The starting design was an 87-residue minibinder modelled against a head-tail connector protein from Nitrobacteraceae, or possibly one domain of it.

Target: MPIVVVTPPTVFPVSRADAKKHLHAEEFADDDVYIDGLIAAATGHMDGPAGSLGRAIMPQVLEWRGDSFGFCDIRLAFPPVVNIVSVKYDDEDGAEQIVPGTDYRLVGQPGMPRVALTYGASWPQVMSQSEAVRVRYNAGYPDAASVPAPIKQAILLLVGHWYANREAVVVGSTVAELPLAVRGLLFPFQSLA

Starting binder: SRREEIKDKFEDFAKDYFKSDIEEVELFEEDDAFAAYVRNSGGNGYQFFVGEDEFFVYDNNTEEELDEDENEEIYDFMEDFQDEYLR

Co-folded model of the target and the binder:
């Protein structure tokens, strides 16, 4: 997998209050920590490179790593892509260098985010070495209100499913093992699988 | 069958409401919730969610929920569907 998580998300798409409303557990606090765990598990099933959706949901920092700049624009996975933090490379002497931000652009938003050269720019010479090129970028929806309703509902349904079936919590489940309605809600957001 | 009846209802409604041919209808059914994906010939996709306590329509092209006050007919359809198939 060419994409590495640099900074994982620190927030979730749904709150404990949202989950408790869905569970009809608003007046019952004994399960609050358990519910927090279910939200984290459901979100982790979907969000970012560790998830199965192929999208960054909550704000996080990702890094594409490649052996060279290649002949085509560099495609960035896990939309939505917000902006490019940096483009770094190992020069022919093995020293880490930074490509000036004026030499490249983020293009193809929202459907096909890519790093492209600006007019008249060229990629520098790169050491012949694995992962000699590194593109760091910000990804995810800016806040919970911005997360698509079907994704938030899928999380709530999965939390509800596990809450009702406490013995059935399964770490690492594939999308095919999720409740049918959850899969249906996530269907249009699946990245190229 | 019930599944075919439900798919036909979503297809017929979408065709009439969006004034377009429908290329795809996918139905995802649970005991207490339905999710449907409808895509027209122009490539616009819509997600319907109908649960016991909640329903919405999400437009995949604009990336927004359809506002209930501005889309009363589609939300009336979903409420009737909820009453018929979930309650």
């Amino acid at each position: 997998m060419p994409i590495v998580v640099v900074t994982p998300p620190t927030v979730f798409p749904v709150s404990r209050a949202d989950a408790k409303k869905h569970l009809h557990a608003e007046e019952f606090a004994d399960d609050d920590v358990y519910i927090d765990g279910l939200i984290a598990a459901a979100t982790g099933h979907m969000d970012g490179p560790a998830g199965s959706l192929g999208r960054a949901i909550m704000p996080q920092v990702l890094e594409w790593r490649g052996d060279s700049f290649g002949f085509c624009d560099i495609r960035l996975a896990f939309p939505p892509v917000v902006n490019i933090v940096s483009v770094k490379y190992d020069d022919e002497d093995g020293a880490e260098q930074i490509v000036p931000g004026t030499d490249y652009r983020l293009v193809g938003q929202p459907g096909m985010p890519r790093v492209a050269l600006t007019y008249g720019a060229s990629w520098p010479q790169v050491m012949s070495q694995s992962e000699a090129v590194r593109v760091r970028y910000n990804a995810g929806y800016p806040d919970a209100a911005s997360v698509p309703a079907p994704i938030k509902q899928a999380i709530l349904l999965l939390v509800g499913h596990w809450y009702a079936n406490r013995e059935a919590v399964v770490v690492g489940s594939t999308v095919a093992e999720l409740p049918l309605a959850v899969r249906g809600l996530l269907f249009p957001f699946q990245s190229l699988a | 069958s019930r599944r075919e009846e439900i798919k036909d209802k979503f297809e017929d409604f979408a065709k009439d409401y969006f004034k377009s041919d429908i290329e795809e209808v996918e139905l995802f059914e649970e005991d207490d919730a339905f999710a449907a994906y409808v895509r027209n010939s122009g490539g616009n996709g819509y997600q319907f969610f109908v649960g016991e306590d909640e329903f919405f329509v999400y437009d995949n092209n604009t990336e927004e929920e359809l506002d209930e006050d501005e889309n009363e007919e589609i939300y009336d359809f979903m409420e009737d569907f909820q009453d018929e198939y979930l309650r």

The binder laid its β-sheet across the target's helical surface. Binder Phe28, Ala35, Tyr37, Gln47, Phe49, Phe56 and Tyr58 faced a largely nonpolar patch spanning target Pro148 to Leu157 and Pro179 to Phe189. From the binder's loops, Glu30 reached the target backbone at Leu180 and Ala181, and Asp53 hydrogen-bonded to target His24. All structures and binding effects here were computed from predicted interfaces, not measured.

## Variant 1: position 49

Glutamine went in place of binder Phe49, which lay against target Gln153, Leu157 and Leu185. This was predicted to weaken binding greatly, and no reliable complex emerged. A polar amide was probably a poor partner for the leucines.

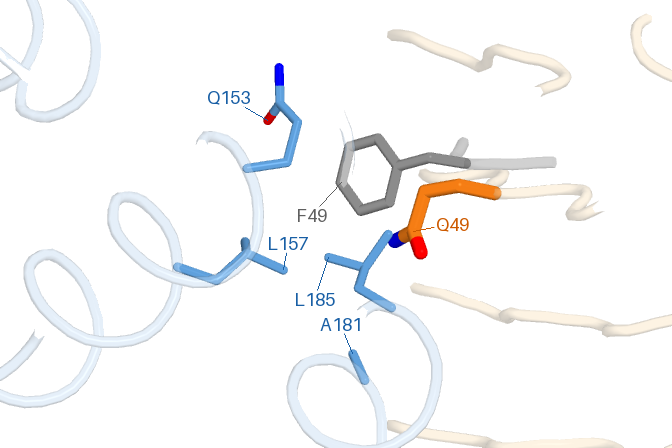
Glutamine in place of Phe49 near target Gln153, Leu157 and Leu185, with the old side chain gray, the new orange and target residues blue. In every panel, a dashed line is a polar contact in that particular model; the description keeps to bonds found in a majority of the models.

## Variant 2: position 30

Aspartate replaced binder Glu30, which touched target Pro179 and hydrogen-bonded to the backbone of Leu180 and Ala181. The substitution was expected to help and became the baseline. Those contacts survived, and binder Ala33 now met target Leu157. The shorter acid may have drawn the loop closer while still capping the start of the target helix, where backbone amides lack partners.

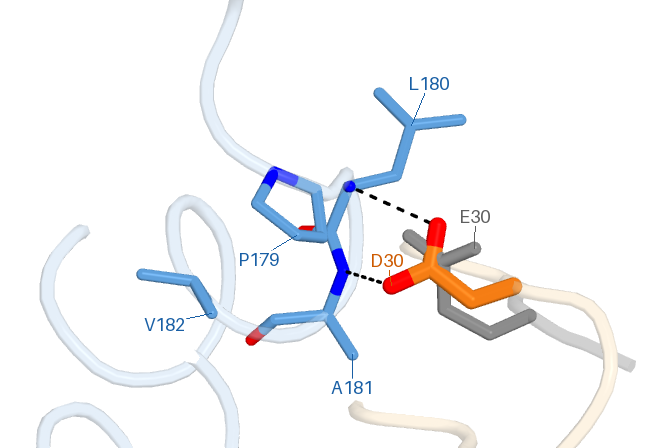
Aspartate in place of Glu30 beside target Pro179, Leu180 and Ala181.

## Variant 3: position 35

Valine took the place of binder Ala35, which in the baseline touched target Gly184. Binding was predicted to strengthen, so valine was carried forward. It reached target Ala181 and Leu185 as well, while binder Gln47 gained a hydrogen bond to the Gly184 backbone and binder Glu54 one to target Gln153. Valine suits a strand and probably filled the hollow over the glycine.

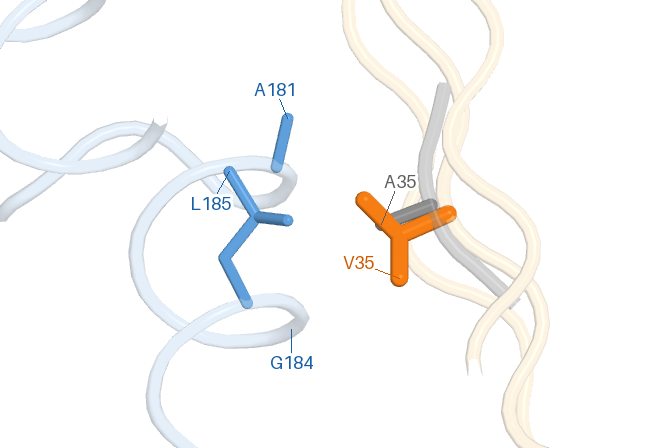
Valine in place of Ala35 beside target Ala181, Gly184 and Leu185.

## Variant 4: position 72

Proline replaced Glu72, in the binder's second helix and clear of the target. Predicted binding was essentially unchanged, and the baseline stood. The proline made no lasting contact either.

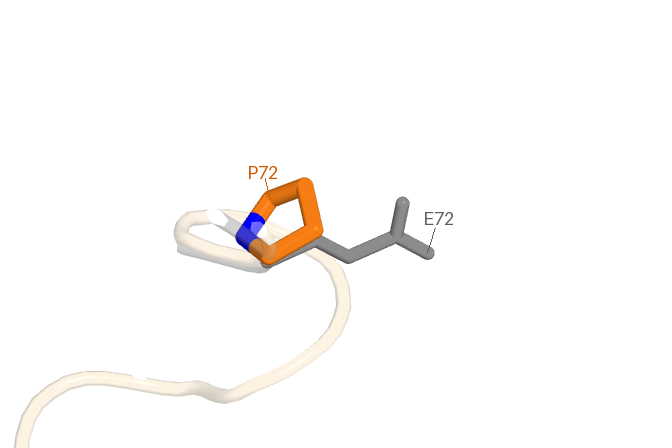
Proline in place of Glu72, with no target residue nearby.

## Variant 5: position 65

Phenylalanine went in place of binder Glu65, which rested on target Ala149. It was expected to hurt badly and was dropped. The ring still touched Ala149, as binder Tyr58 now did, but binder Phe56 lost Ala149 and Pro150, and Tyr58 lost Pro148. The added bulk may have displaced these aromatic neighbours.

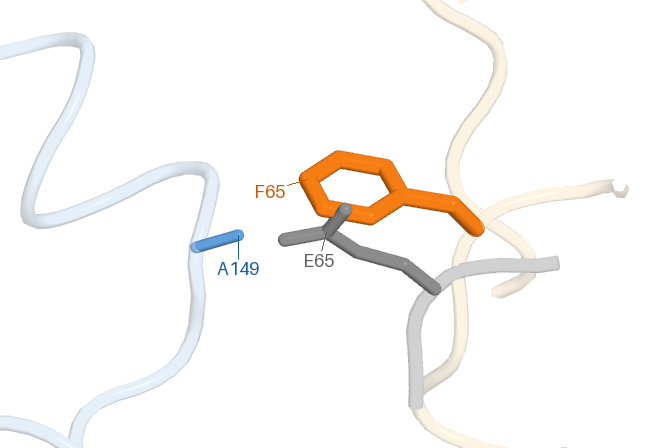
Phenylalanine in place of Glu65 beside target Ala149.

## Variant 6: positions 47, 49 and 53

This variant had tryptophan in place of binder Gln47, alanine in place of Phe49 and leucine in place of Asp53. Gln47 had touched target Pro150 and Pro188 and bonded to the Gly184 and Leu185 backbone; Phe49 had covered Leu157 and Leu185; Asp53 had bonded to His24. The set was predicted to weaken binding severely, leaving no trustworthy arrangement. Losing Phe49 alone had hurt before, but blame could not be apportioned here.

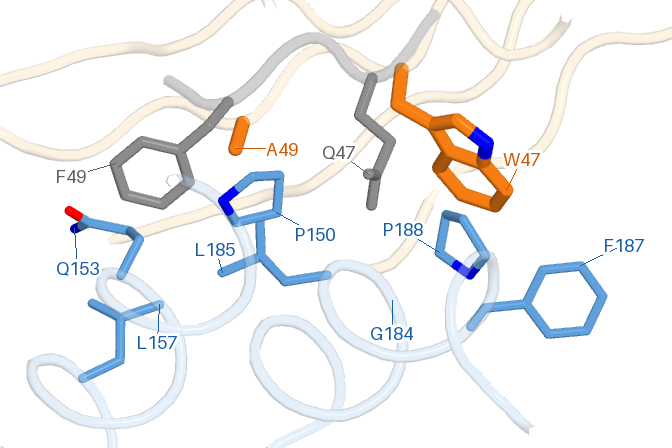
Tryptophan in place of Gln47 and alanine in place of Phe49 near target Pro150, Leu157, Leu185 and Pro188.

## Variant 7: position 29

Arginine replaced binder Glu29, which only grazed target Leu180. A large loss of binding was predicted, with no dependable placement of the binder. So slight a contact did not explain this, though a positive charge might be unwelcome near the start of a helix.

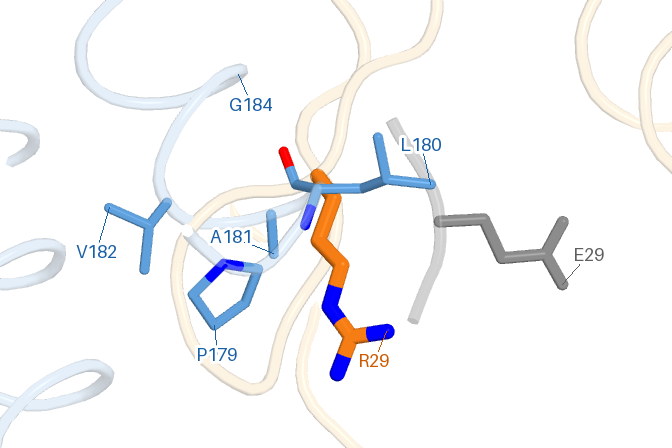
Arginine in place of Glu29, laid onto the baseline's pose near target Pro179, Leu180 and Ala181.

## Variant 8: positions 45, 65 and 78

Isoleucine replaced binder Gly45, valine replaced Glu65 and isoleucine replaced Met78. Only Glu65 had steadily touched the target, at Ala149. Together they were predicted to strengthen binding, and all entered the baseline. Ile45 brushed target Pro188, Val65 brushed Ala149, and Ile78 stayed clear. The branched residues may have steadied the sheet, but none could be credited individually.

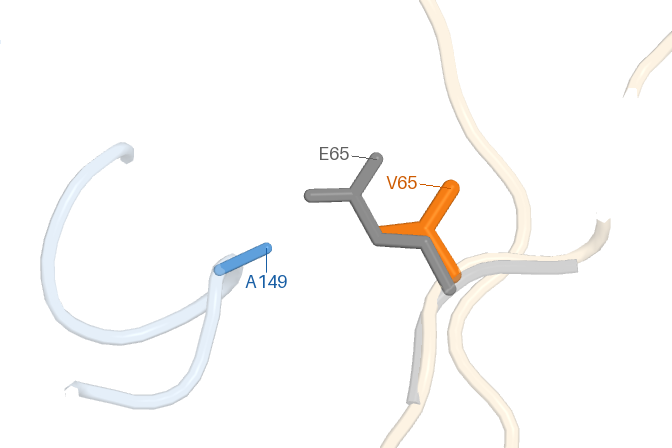
Valine in place of Glu65 beside target Ala149.

## Variant 9: position 74

Glutamate went in place of Ile74, a binder helix residue away from the target. This was expected to hurt, and isoleucine stayed. Glu74 made no contact, yet the interface shifted: binder Tyr37 gained target Gly184 and Glu54 packed against His22, while binder Phe28 lost Phe187 and Val35 lost Gly184. The charge perhaps disturbed the binder's own packing.

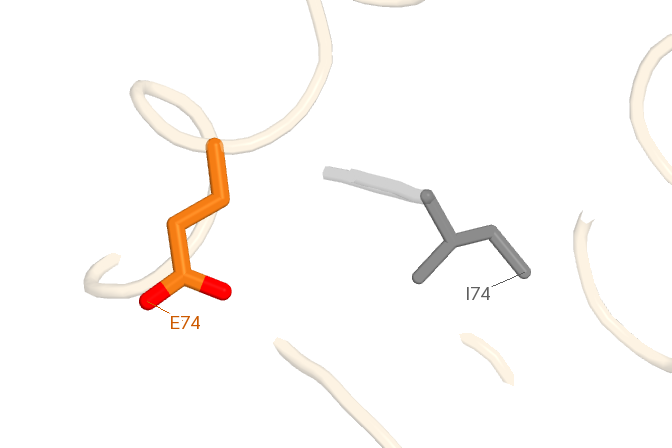
Glutamate in place of Ile74, with the old binder laid onto the new pose and no target residue nearby.

## Variant 10: positions 5, 28 and 35

Lysine replaced binder Glu5, tryptophan replaced Phe28 and asparagine replaced Val35. Glu5 was off the interface, Phe28 covered target Leu180, Arg183, Gly184 and Phe187, and Val35 sat over Ala181, Gly184 and Leu185. Predicted binding weakened sharply, so the baseline held. Trp28 missed Arg183, and Asn35 bonded to the Ala181 backbone but lost Leu185. Poorer nonpolar fit was a plausible cause, though no substitution was isolated.

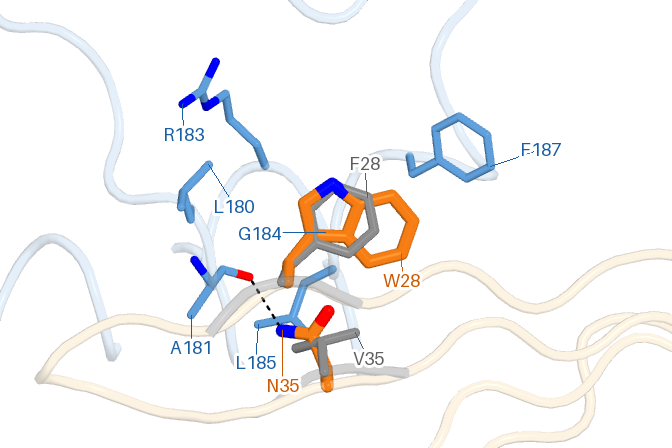
Tryptophan in place of Phe28 and asparagine in place of Val35 near target Ala181, Gly184, Leu185 and Phe187.

## Variant 11: position 52

Serine took the place of Glu52, a binder loop residue without steady target contact. It was expected to make little difference and was not kept. Serine likewise stayed off the target.

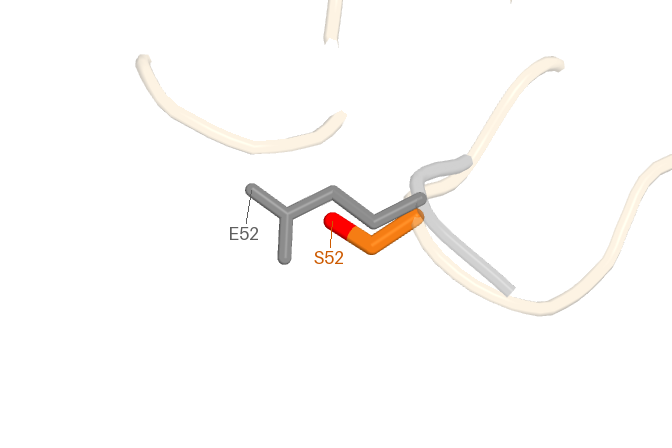
Serine in place of Glu52, with no target residue nearby.

## Variant 12: positions 16, 20 and 31

Lysine replaced binder Asp16, glutamate replaced Ser20 and proline replaced Asp31, all outside the interface. Predicted binding hardly moved, and the baseline remained. None of the new residues engaged the target.

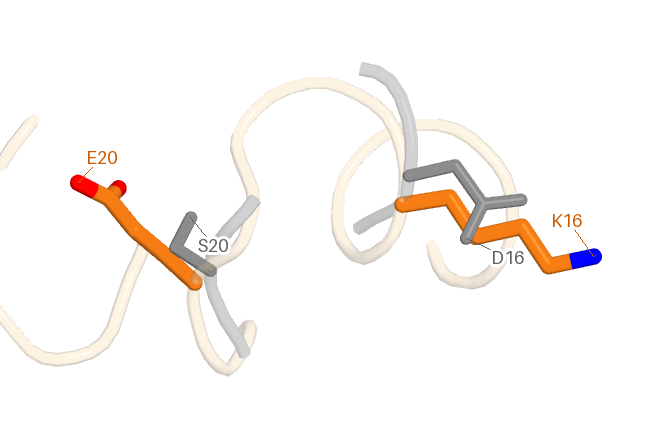
Lysine in place of Asp16 and glutamate in place of Ser20, with no target residue nearby.

## Variant 13: position 47

Glycine replaced binder Gln47, which lay against target Pro150 and Pro188 and bonded to the Gly184 and Leu185 backbone. The substitution was predicted to weaken binding and was set aside. Glycine kept none of these contacts. Binder Tyr37 took up a bond to Gly184 but left Phe187, apparently an incomplete replacement for the glutamine.

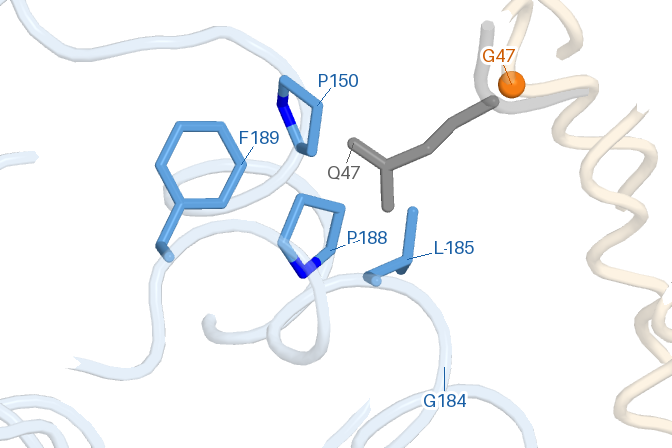
Glycine in place of Gln47 near target Pro150, Gly184, Leu185 and Pro188.

## Variant 14: position 30

Phenylalanine went in place of binder Asp30, the hydrogen-bonding partner of the target's Leu180 and Ala181 backbone. It was expected to hurt considerably, and aspartate stayed. The ring touched target His161, Pro179 and Ala181, but the hydrogen bonds vanished. Packing apparently could not make up for the lost helix cap.

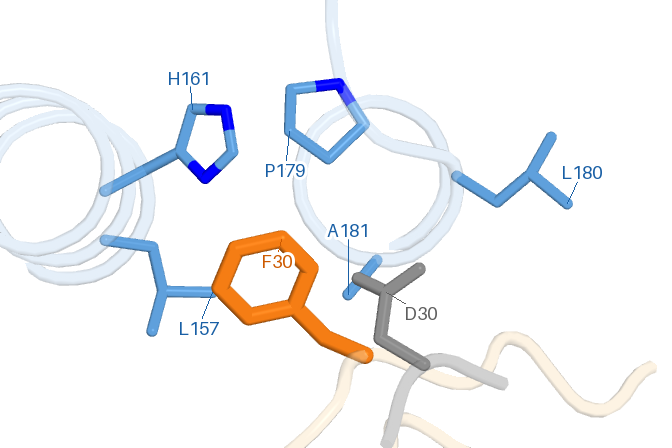
Phenylalanine in place of Asp30 near target His161, Pro179 and Ala181.

## Variant 15: positions 30, 54 and 58

Tyrosine replaced binder Asp30, threonine replaced Glu54 and tryptophan replaced Tyr58. Asp30 had bonded to the target backbone, Glu54 had bonded to His22 and Gln153, and Tyr58 had covered Pro148, Ala149 and Pro150. The combination was predicted to weaken binding greatly and was discarded. Tyr30 retained only Pro179, Thr54 merely skimmed Gln153, and Trp58 traded Ala149 for Phe189. Binder Asp53 also lost His24. The missing hydrogen bonds probably mattered, but the substitutions could not be separated.

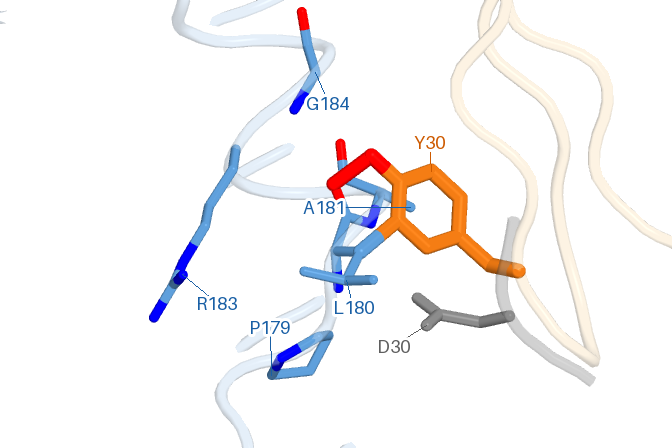
Tyrosine in place of Asp30 near target Pro179, Leu180 and Ala181.

## Variant 16: position 56

Isoleucine replaced binder Phe56, which spanned target Ala149, Pro150 and Gln153. Much weaker binding was predicted, so phenylalanine stayed. Isoleucine reached only Gln153, suggesting that a broad ring mattered beyond hydrophobicity alone.

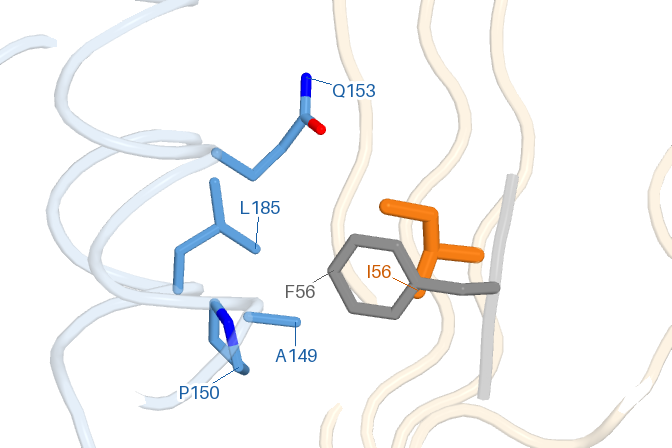
Isoleucine in place of Phe56 near target Ala149, Pro150 and Gln153.

## Variant 17: position 28

Threonine took the place of binder Phe28, which lay across target Leu180, Arg183, Gly184 and Phe187. This was expected to hurt and was not adopted. Threonine only grazed Leu180, Ala181 and Gly184, and binder Gln47 lost its bond to Gly184. The side chain was probably too small to cover this face.

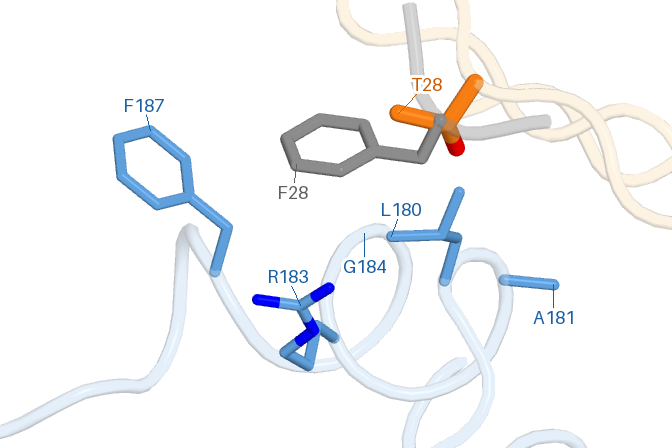
Threonine in place of Phe28 near target Leu180, Arg183, Gly184 and Phe187.

## What the predictions favored

The best design was variant 8, carrying Asp30, Val35, Ile45, Val65 and Ile78. It was predicted to bind far more strongly than the start, with a confidently modelled interface.

Final binder: SRREEIKDKFEDFAKDYFKSDIEEVELFEDDDAFVAYVRNSGGNIYQFFVGEDEFFVYDNNTEEVLDEDENEEIYDFIEDFQDEYLR

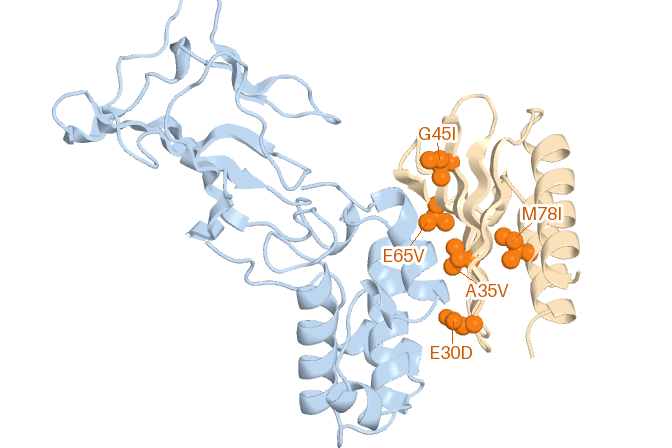
The final complex, with the target pale blue, the binder pale orange and side chains that differ from the start as orange spheres.

The predictions favored a sheet presenting phenylalanines at binder positions 28, 49 and 56, over target Leu180 and Phe187, Leu157 and Leu185, and Ala149 and Pro150 respectively. They preferred a compact nonpolar valine at 35 over target Gly184. The target's backbone called for polar partners: a short acid at 30 and glutamine at 47. Binder Tyr37, Tyr58, Asp53 and Glu54 completed the interface, though none was tested alone.

The predictions argued against shrinking those phenylalanines, stripping the side chain from 47, putting a ring at 30 or 65, or introducing arginine at 29 or glutamate at 74. The other substitutions tried wholly outside the interface made little predicted difference.